# Recognition of an XRE-family regulator by an antibody Fv

The target is an XRE-family transcriptional regulator from Cyanophyceae.

Target sequence: MDMLLERKPLIRWKLRELMARKRVSIRKLAELTGMHRNSINHLRDFDVLPQVGAETLEKLCRALQCTPSDLIEYIPEPEEEQI

Starting Fv, numbered sequentially along each chain: VH: QVQLQESGPGLVKPSETLSLTCTVSGGSSPGSIYVNGWIRQPPGKGLEWIGSISQSRTTYYNPSLKSRVTISVDTSKNQFSLKMNSMTAADTAVYYCARLELLPIGGYSYYTHNAFVYWGQGTLVTVSS VL: QSALTQPPSVSGAPGQRVAISCTGSSANIGAGFYVHWYQQLPRTAPKLLIYGDSNRASGVPDRFSGSQSGTSASLVITGLQPEDEADYFCQSGDLRLSALVFGTGTKVTVL

Structure prediction before any mutation:
Amino acid sequence: MDMLLERKPLIRWKLRELMARKRVSIRKLAELTGMHRNSINHLRDFDVLPQVGAETLEKLCRALQCTPSDLIEYIPEPEEEQI
Amino acid sequence: QVQLQESGPGLVKPSETLSLTCTVSGGSSPGSIYVNGWIRQPPGKGLEWIGSISQSRTTYYNPSLKSRVTISVDTSKNQFSLKMNSMTAADTAVYYCARLELLPIGGYSYYTHNAFVYWGQGTLVTVSS
Amino acid sequence: QSALTQPPSVSGAPGQRVAISCTGSSANIGAGFYVHWYQQLPRTAPKLLIYGDSNRASGVPDRFSGSQSGTSASLVITGLQPEDEADYFCQSGDLRLSALVFGTGTKVTVL
Repeated sequence: MDMLLERKPLIRWKLRELMARKRVSIRKLAELTGMHRNSINHLRDFDVLPQVGAETLEKLCRALQCTPSDLIEYIPEPEEEQI
Repeated sequence: QVQLQESGPGLVKPSETLSLTCTVSGGSSPGSIYVNGWIRQPPGKGLEWIGSISQSRTTYYNPSLKSRVTISVDTSKNQFSLKMNSMTAADTAVYYCARLELLPIGGYSYYTHNAFVYWGQGTLVTVSS
Repeated sequence: QSALTQPPSVSGAPGQRVAISCTGSSANIGAGFYVHWYQQLPRTAPKLLIYGDSNRASGVPDRFSGSQSGTSASLVITGLQPEDEADYFCQSGDLRLSALVFGTGTKVTVL
């Protein structure tokens, strides 16, 4: 089985949602971080954790006035009740 | 680009078997992943998933209906079909065929899970003596 | 009881904002399934509106947005237009039912 009942990976990347909630465009975030617009667009398109280092996380958090936990979410698997 | 069209009788007598066919036209990209399926909607009511069939012919049925449902595919005719036994008045509904596709998102290491992207127009099936 | 519950109706004047909730459980939305939304205009087939919680389908205006949190999801329409008058359904997978499930549906009325 698998295909119809596949679920999200447990680690989520929330840059896209956070940018929308704070109304920060790709252009503005690139300006605030000093990163290229293509890099911002690439990172924004992930739903799951991309390859990011501490420096990139720091730039994003300063620009969006957030913490790493606003960008990365762990959704624990439910206990037996889900099965 | 993909188009689906239901065909089959609009009237079925109680206790008899419904037989519907969905004809798929237009091309999918080579290597695309999809699942074809059937969804029904009683007049003025909501949507109920009946079942689906994958490209590898794995079938998936709503457990509430599975004892009465068979879904099959005829690749030579680009068709897939629904048979539902023991029809009753409660089975009166508009029947849709639909295609569920996996769509890549972001970094493309992951996919959105299975949205019904393409729908037929629907066909009303009335169960009446 | 329905696995995904929506308000039966919501209404707003042109230009206003309306929100449609989709309340699920730990067996469906809370289990990590993506939520999809469909628009059904009168006497037509449903049309995919939002997929993967928040992604707009091709051709869907940006006044439509979706979100998910916890065991629930929400569809928001800003700048409400007369053509938005339709029924709206959420959809998820459900582990307990071993099925794809649709929400109870919401009729949006434009005043």

All structures here are predicted, and every binding outcome is computed from them rather than measured.

## Candidate 1

If heavy-chain G107S and light-chain S26H+A27R+D53T are made, the binder is predicted to bind the target worse. In the starting design, light-chain Asp53 forms a salt bridge with target Lys8, while the other edited residues make little or no contact. Threonine cannot supply that charge, which is a plausible cause, but the candidate has no reliable modelled placement to confirm it. The starting design remains the current lead.

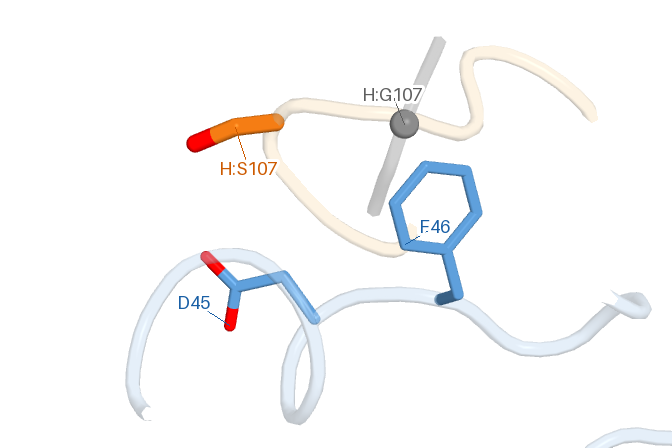
Heavy-chain G107S is overlaid on the earlier pose near target Asp45 and Phe46, with the old residue gray, the new one orange and the target's residues blue. Here and below, any dashes link polar atoms that lie close in one sampled model; some don't hold up in repeat predictions, and the text doesn't count them.

## Candidate 2

Predicted affinity after heavy-chain S52K and light-chain G32D+D94R+A99V stands below that of the current lead. Light-chain Gly32 normally shares a backbone hydrogen bond with target Lys8, and a side chain could disturb that close approach. The other edited residues graze target Leu4 or Leu5, where long, charged side chains may fit poorly. The new complex is too uncertain to distinguish these explanations.

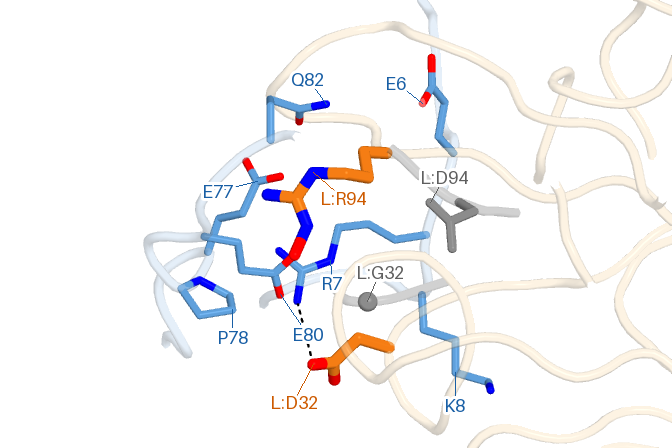
Light-chain G32D+D94R is shown with target Glu6, Arg7, Lys8, Pro78 and nearby residues.

## Candidate 3

The change is light-chain D53E+L95R, and the predicted hold on the target is looser. Glutamate keeps the charge that pairs with target Lys8 but carries it farther out. Light-chain Leu95 lies at the edge of target Arg7, so an arginine there could be repelled. Both readings are inferences from the current lead, since the candidate settles into no dependable pose.

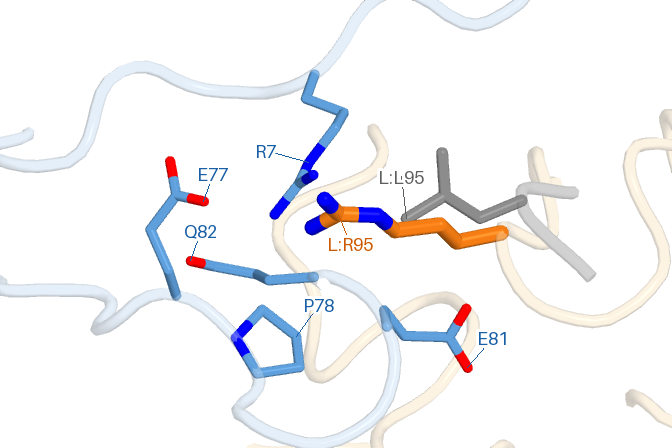
Light-chain L95R is shown with target Arg7, Glu77, Pro78, Glu81 and Gln82.

## Candidate 4

With heavy-chain V35I and light-chain S26Q+D94L+S98N, the binder is expected to bind worse. Heavy-chain Val35 rests against target Met3 and Leu4, and the larger isoleucine may crowd them. Light-chain Asp94 and Ser98 only brush target Leu5. The candidate's position on the target is unresolved, so no single edit can be blamed.

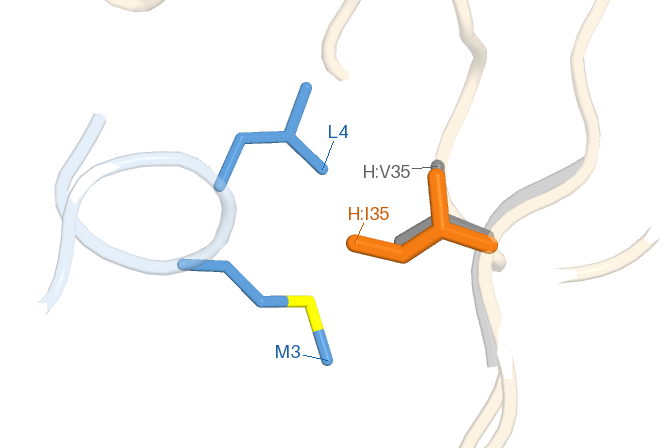
Heavy-chain V35I is overlaid on the earlier pose beside target Met3 and Leu4.

## Candidate 5

Computed affinity after light-chain S26Y+N55R stands far above that of the current lead. Light-chain Ser26 has no lasting contact, whereas tyrosine reaches target Pro78 and Gln82. Light-chain Arg55 gives up the asparagine's hydrogen bond to target Arg16, but forms salt bridges with target Asp45 and Asp47 and hydrogen-bonds to the Asp45 backbone. These pairings appear to outweigh the nearby positive charge of target Arg16.

Heavy-chain His113 also leaves target Glu6 for a hydrogen bond to target Asp47. Both edits are carried forward, and this comparison cannot divide the credit.

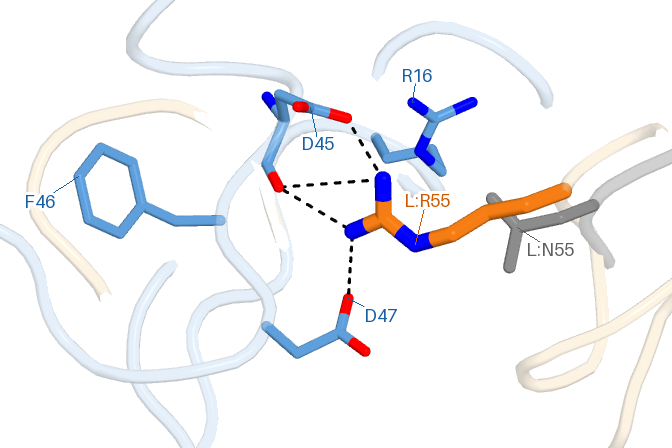
Light-chain N55R is shown with target Arg16, Asp45, Phe46 and Asp47.

## Candidate 6

Heavy-chain L102R+S109N+Y111W with light-chain G30L loosens the modelled hold. In the current lead, heavy-chain Leu102 lies against target Met3 and heavy-chain Tyr111 against target Glu6, and neither replacement keeps a stable contact. Heavy-chain contacts with target Asp47 and the Met3 backbone also disappear. New ones with target Val48 and Glu6 apparently fail to compensate.

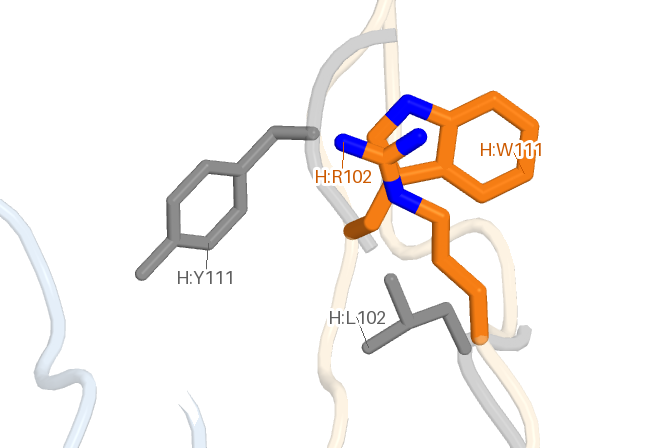
Heavy-chain L102R+Y111W is shown with the old binder overlaid on the new pose and no target residue near enough to draw.

## Candidate 7

If heavy-chain L100G and light-chain Y26S+R55N+L100I are made, the binder is predicted to bind far worse. The candidate undoes both edits of candidate 5, removing the ring at target Pro78 and the charge facing target Asp45 and Asp47. It also alters Leu100 in each binder chain, both of which touch target Leu4. No trustworthy pose emerges, and any of these changes may contribute.

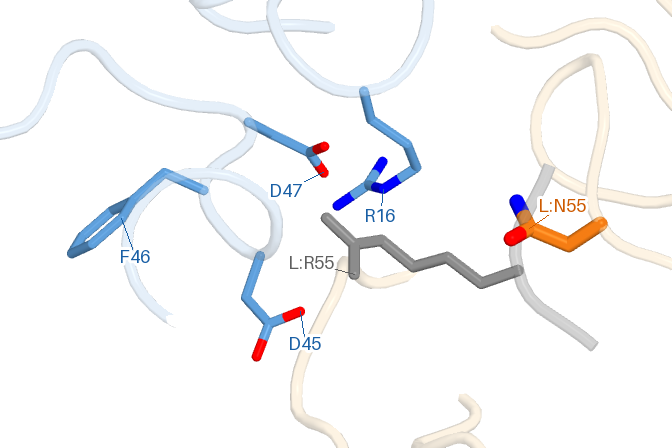
Light-chain R55N is shown with target Arg16, Asp45, Phe46 and Asp47.

## Candidate 8

Predicted affinity after heavy-chain L100I+Y110N and light-chain S54D+S98Y stands above that of the current lead. Light-chain Asp54 turns a marginal contact with target Arg16 into a salt bridge, which may also offset the charge of neighbouring light-chain Arg55. Light-chain Tyr98 covers target Met1 and Leu5, nonpolar surface largely beyond serine's reach.

The heavy-chain replacements only skim target Leu4 and Asp45, and heavy-chain contacts with target Asp47 are lost. The light-chain edits therefore seem the likelier source of the gain, though neither is isolated. All four edits enter the current lead.

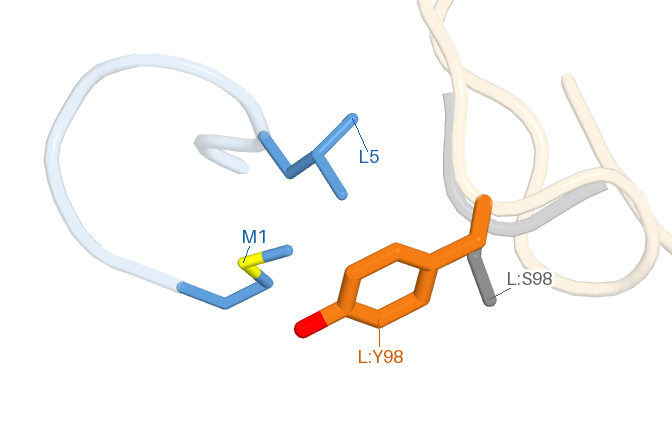
Light-chain S98Y is shown with target Met1 and Leu5.

## Candidate 9

The edits are heavy-chain S52I+S109N and light-chain G30Y+L95V, and the computed hold is looser. Light-chain Leu95 fits against target Arg7 and Ile83, which the shorter valine scarcely reaches. The other replacements add no firm contact, and heavy-chain Asn114 loses its hydrogen bond to the target Leu4 backbone. Reduced packing at light-chain position 95 is a reasonable but unproven explanation.

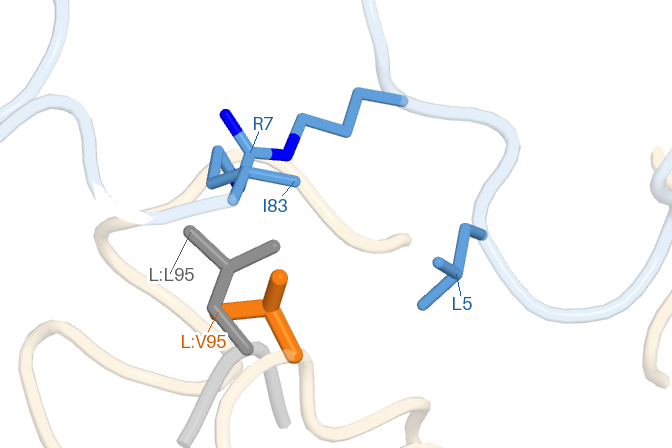
Light-chain L95V is shown with target Leu5, Arg7 and Ile83.

## Candidate 10

With heavy-chain G106S+G107S, the binder is expected to bind worse. Both glycines sit in CDR-H3 and lightly touch target Asp45, while neither serine keeps a contact. So small a difference does little to explain the result. Glycine permits backbone shapes that serine disfavors, so replacing both at once may strain the loop.

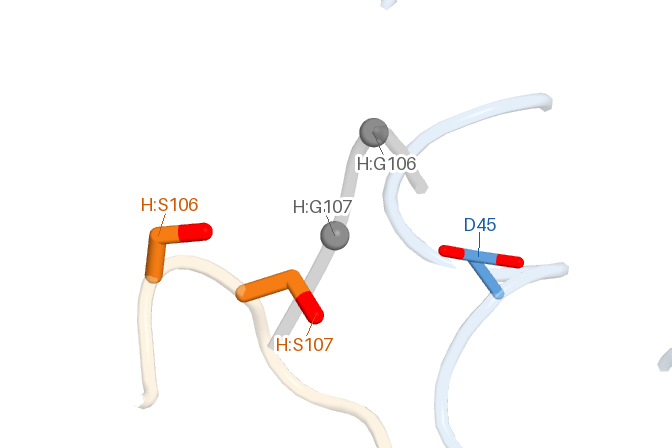
Heavy-chain G106S+G107S is shown with target Asp45.

## Candidate 11

Modelled affinity after heavy-chain L102V and light-chain Y26S falls below that of the current lead. Heavy-chain Leu102 no longer engages the target in the current lead, and valine does not either. Light-chain Ser26 loses the tyrosine's contact with target Gln82 and only grazes target Pro78. Aromatic rings stack well against proline, so the missing ring is the probable cause.

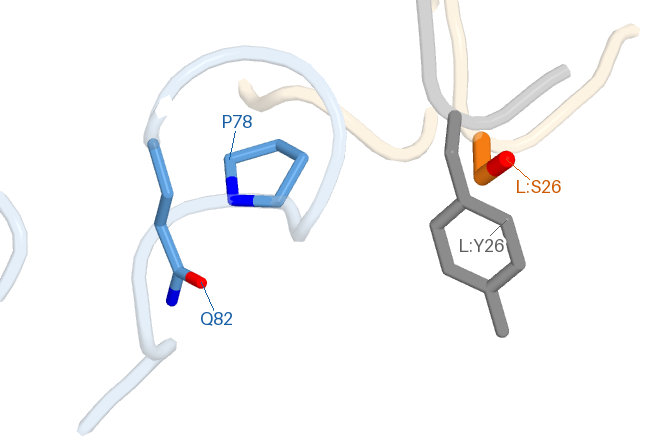
Light-chain Y26S is shown with target Pro78 and Gln82.

## Candidate 12

Light-chain F33L+L95P makes the predicted hold far looser. Light-chain Phe33 spans target Leu5, Glu6 and Arg7, and leucine misses Glu6. Light-chain Pro95 retains target Arg7 but loses Ile83.

The effects spread along CDR-L1: light-chain Tyr26 leaves target Pro78 and Gln82, and the backbone of light-chain Ala31 stops bonding to target Arg7. This suggests that the original residues help position the loop, a role that added packing at target Met3 and Leu4 does not replace.

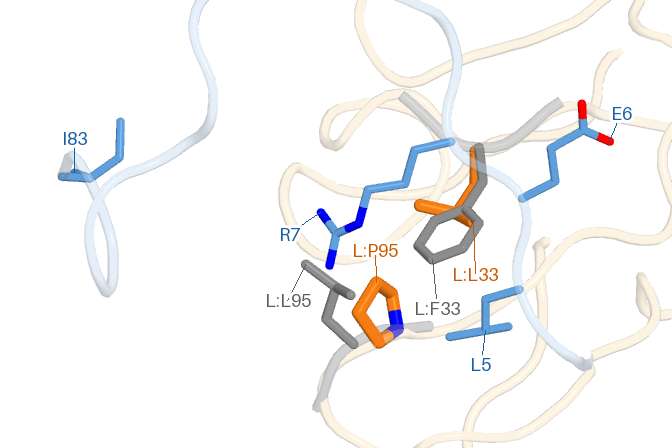
Light-chain F33L+L95P is shown with target Leu5, Glu6, Arg7 and Ile83.

## Candidate 13

If light-chain Y26S+R55K is made, the binder is predicted to bind far worse. Light-chain Ser26 gives up the same packing as in candidate 11, so the larger drop points to R55K. Lysine keeps the salt bridge to target Asp47 and stays near target Arg16, but holds neither the side chain nor the backbone of target Asp45. Light-chain Tyr34 also loses its hydrogen bond to target Asp47. Arginine's broad guanidinium group seems to span this acidic pair in a way that lysine's amino group cannot.

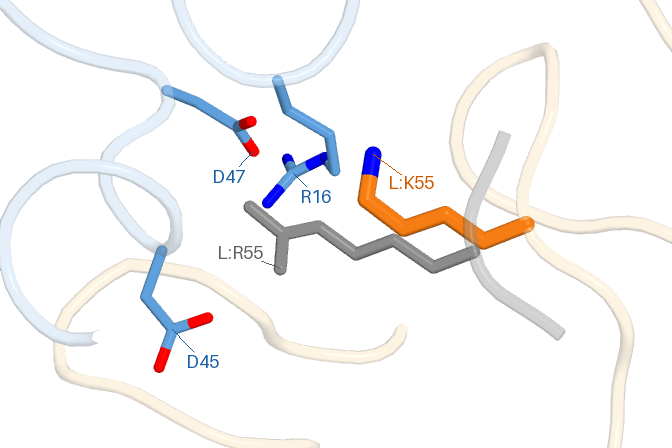
Light-chain R55K is shown with target Arg16, Asp45 and Asp47.

## Candidate 14

Computed affinity after heavy-chain S52I+S54T+L102R+G107S stands above that of the current lead. Heavy-chain Ser52 only brushes target Leu4, whereas isoleucine settles against the nonpolar target Met3, which heavy-chain Thr54 also grazes. Heavy-chain Tyr60 gains contact with target Met3, and light-chain Tyr98 with target Asp2 and Leu4. Heavy-chain Arg102 and Ser107 find no stable partner.

Closer packing around the target's N-terminus plausibly explains the gain. However, S52I, L102R and G107S each appear in an earlier losing candidate, and in candidate 9 the isoleucine misses target Met3, so context seems to matter. All four edits are kept.

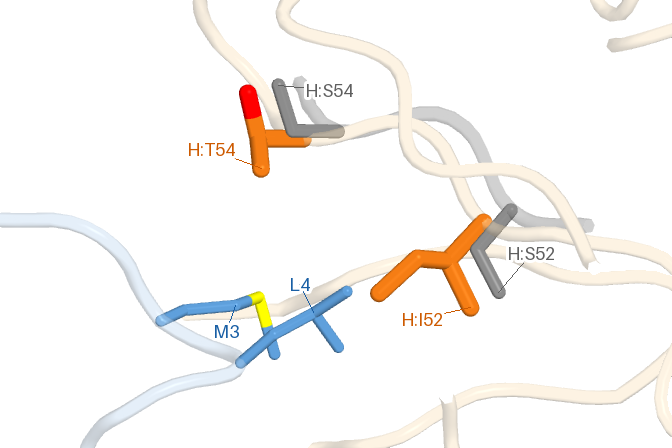
Heavy-chain S52I+S54T is shown with target Met3 and Leu4.

## Candidate 15

The change is heavy-chain Y108G with light-chain R55K, and the modelled hold is far looser. Heavy-chain Tyr108 lies across target Asp45 and Phe46, while glycine hardly reaches Phe46. Light-chain Lys55 again releases target Asp45, and light-chain Tyr34 again loses its bond to target Asp47. Both edits withdraw contacts from the same patch, and a new backbone hydrogen bond between heavy-chain Ser107 and target Asp45 appears insufficient to repair it.

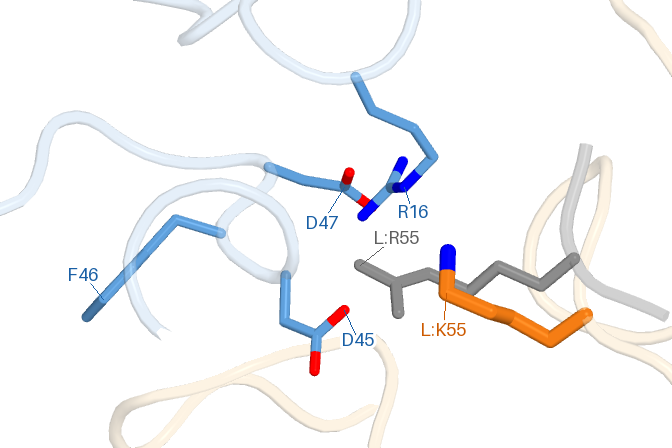
Light-chain R55K is shown with target Arg16, Asp45, Phe46 and Asp47.

## What the target wants from a binder

The best design is candidate 14, which accumulates the edits of candidates 5, 8 and 14 and is predicted to bind far better than the starting Fv.

Final sequence: VH: QVQLQESGPGLVKPSETLSLTCTVSGGSSPGSIYVNGWIRQPPGKGLEWIGIITQSRTTYYNPSLKSRVTISVDTSKNQFSLKMNSMTAADTAVYYCARIERLPIGSYSNYTHNAFVYWGQGTLVTVSS VL: QSALTQPPSVSGAPGQRVAISCTGSYANIGAGFYVHWYQQLPRTAPKLLIYGDDRRASGVPDRFSGSQSGTSASLVITGLQPEDEADYFCQSGDLRLYALVFGTGTKVTVL

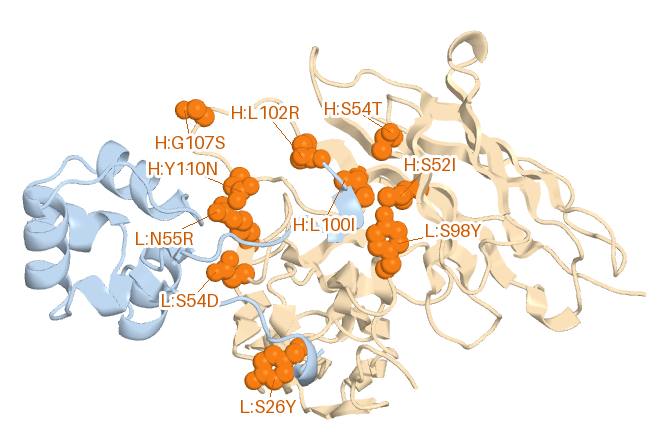
The whole final complex is shown with the target pale blue, the binder pale orange and side chains that differ from the start as orange spheres.

The predictions favor matched charges in CDR-L2: light-chain Asp53 for target Lys8, light-chain Asp54 for target Arg16, and especially light-chain Arg55 for target Asp45 and Asp47. Light-chain Tyr34 and heavy-chain Tyr108 support the same acidic patch.

Elsewhere they favor aromatic and aliphatic packing. Heavy-chain Val35, Trp49, Ile52 and Tyr60 join light-chain Tyr98 and Leu100 around target Met3 to Leu5. Light-chain Phe33 and Leu95 meet target Arg7, light-chain Gly32 pairs with the target Lys8 backbone, and light-chain Tyr26 covers target Pro78 and Gln82.

The clearest things to avoid are lysine at light-chain position 55 and serine at light-chain position 26. With less certainty, because the edits come in groups, the predictions also disfavor replacing light-chain Gly32, Phe33, Asp53 or Leu95, removing the ring of heavy-chain Tyr108, and changing heavy-chain Gly106 and Gly107 together.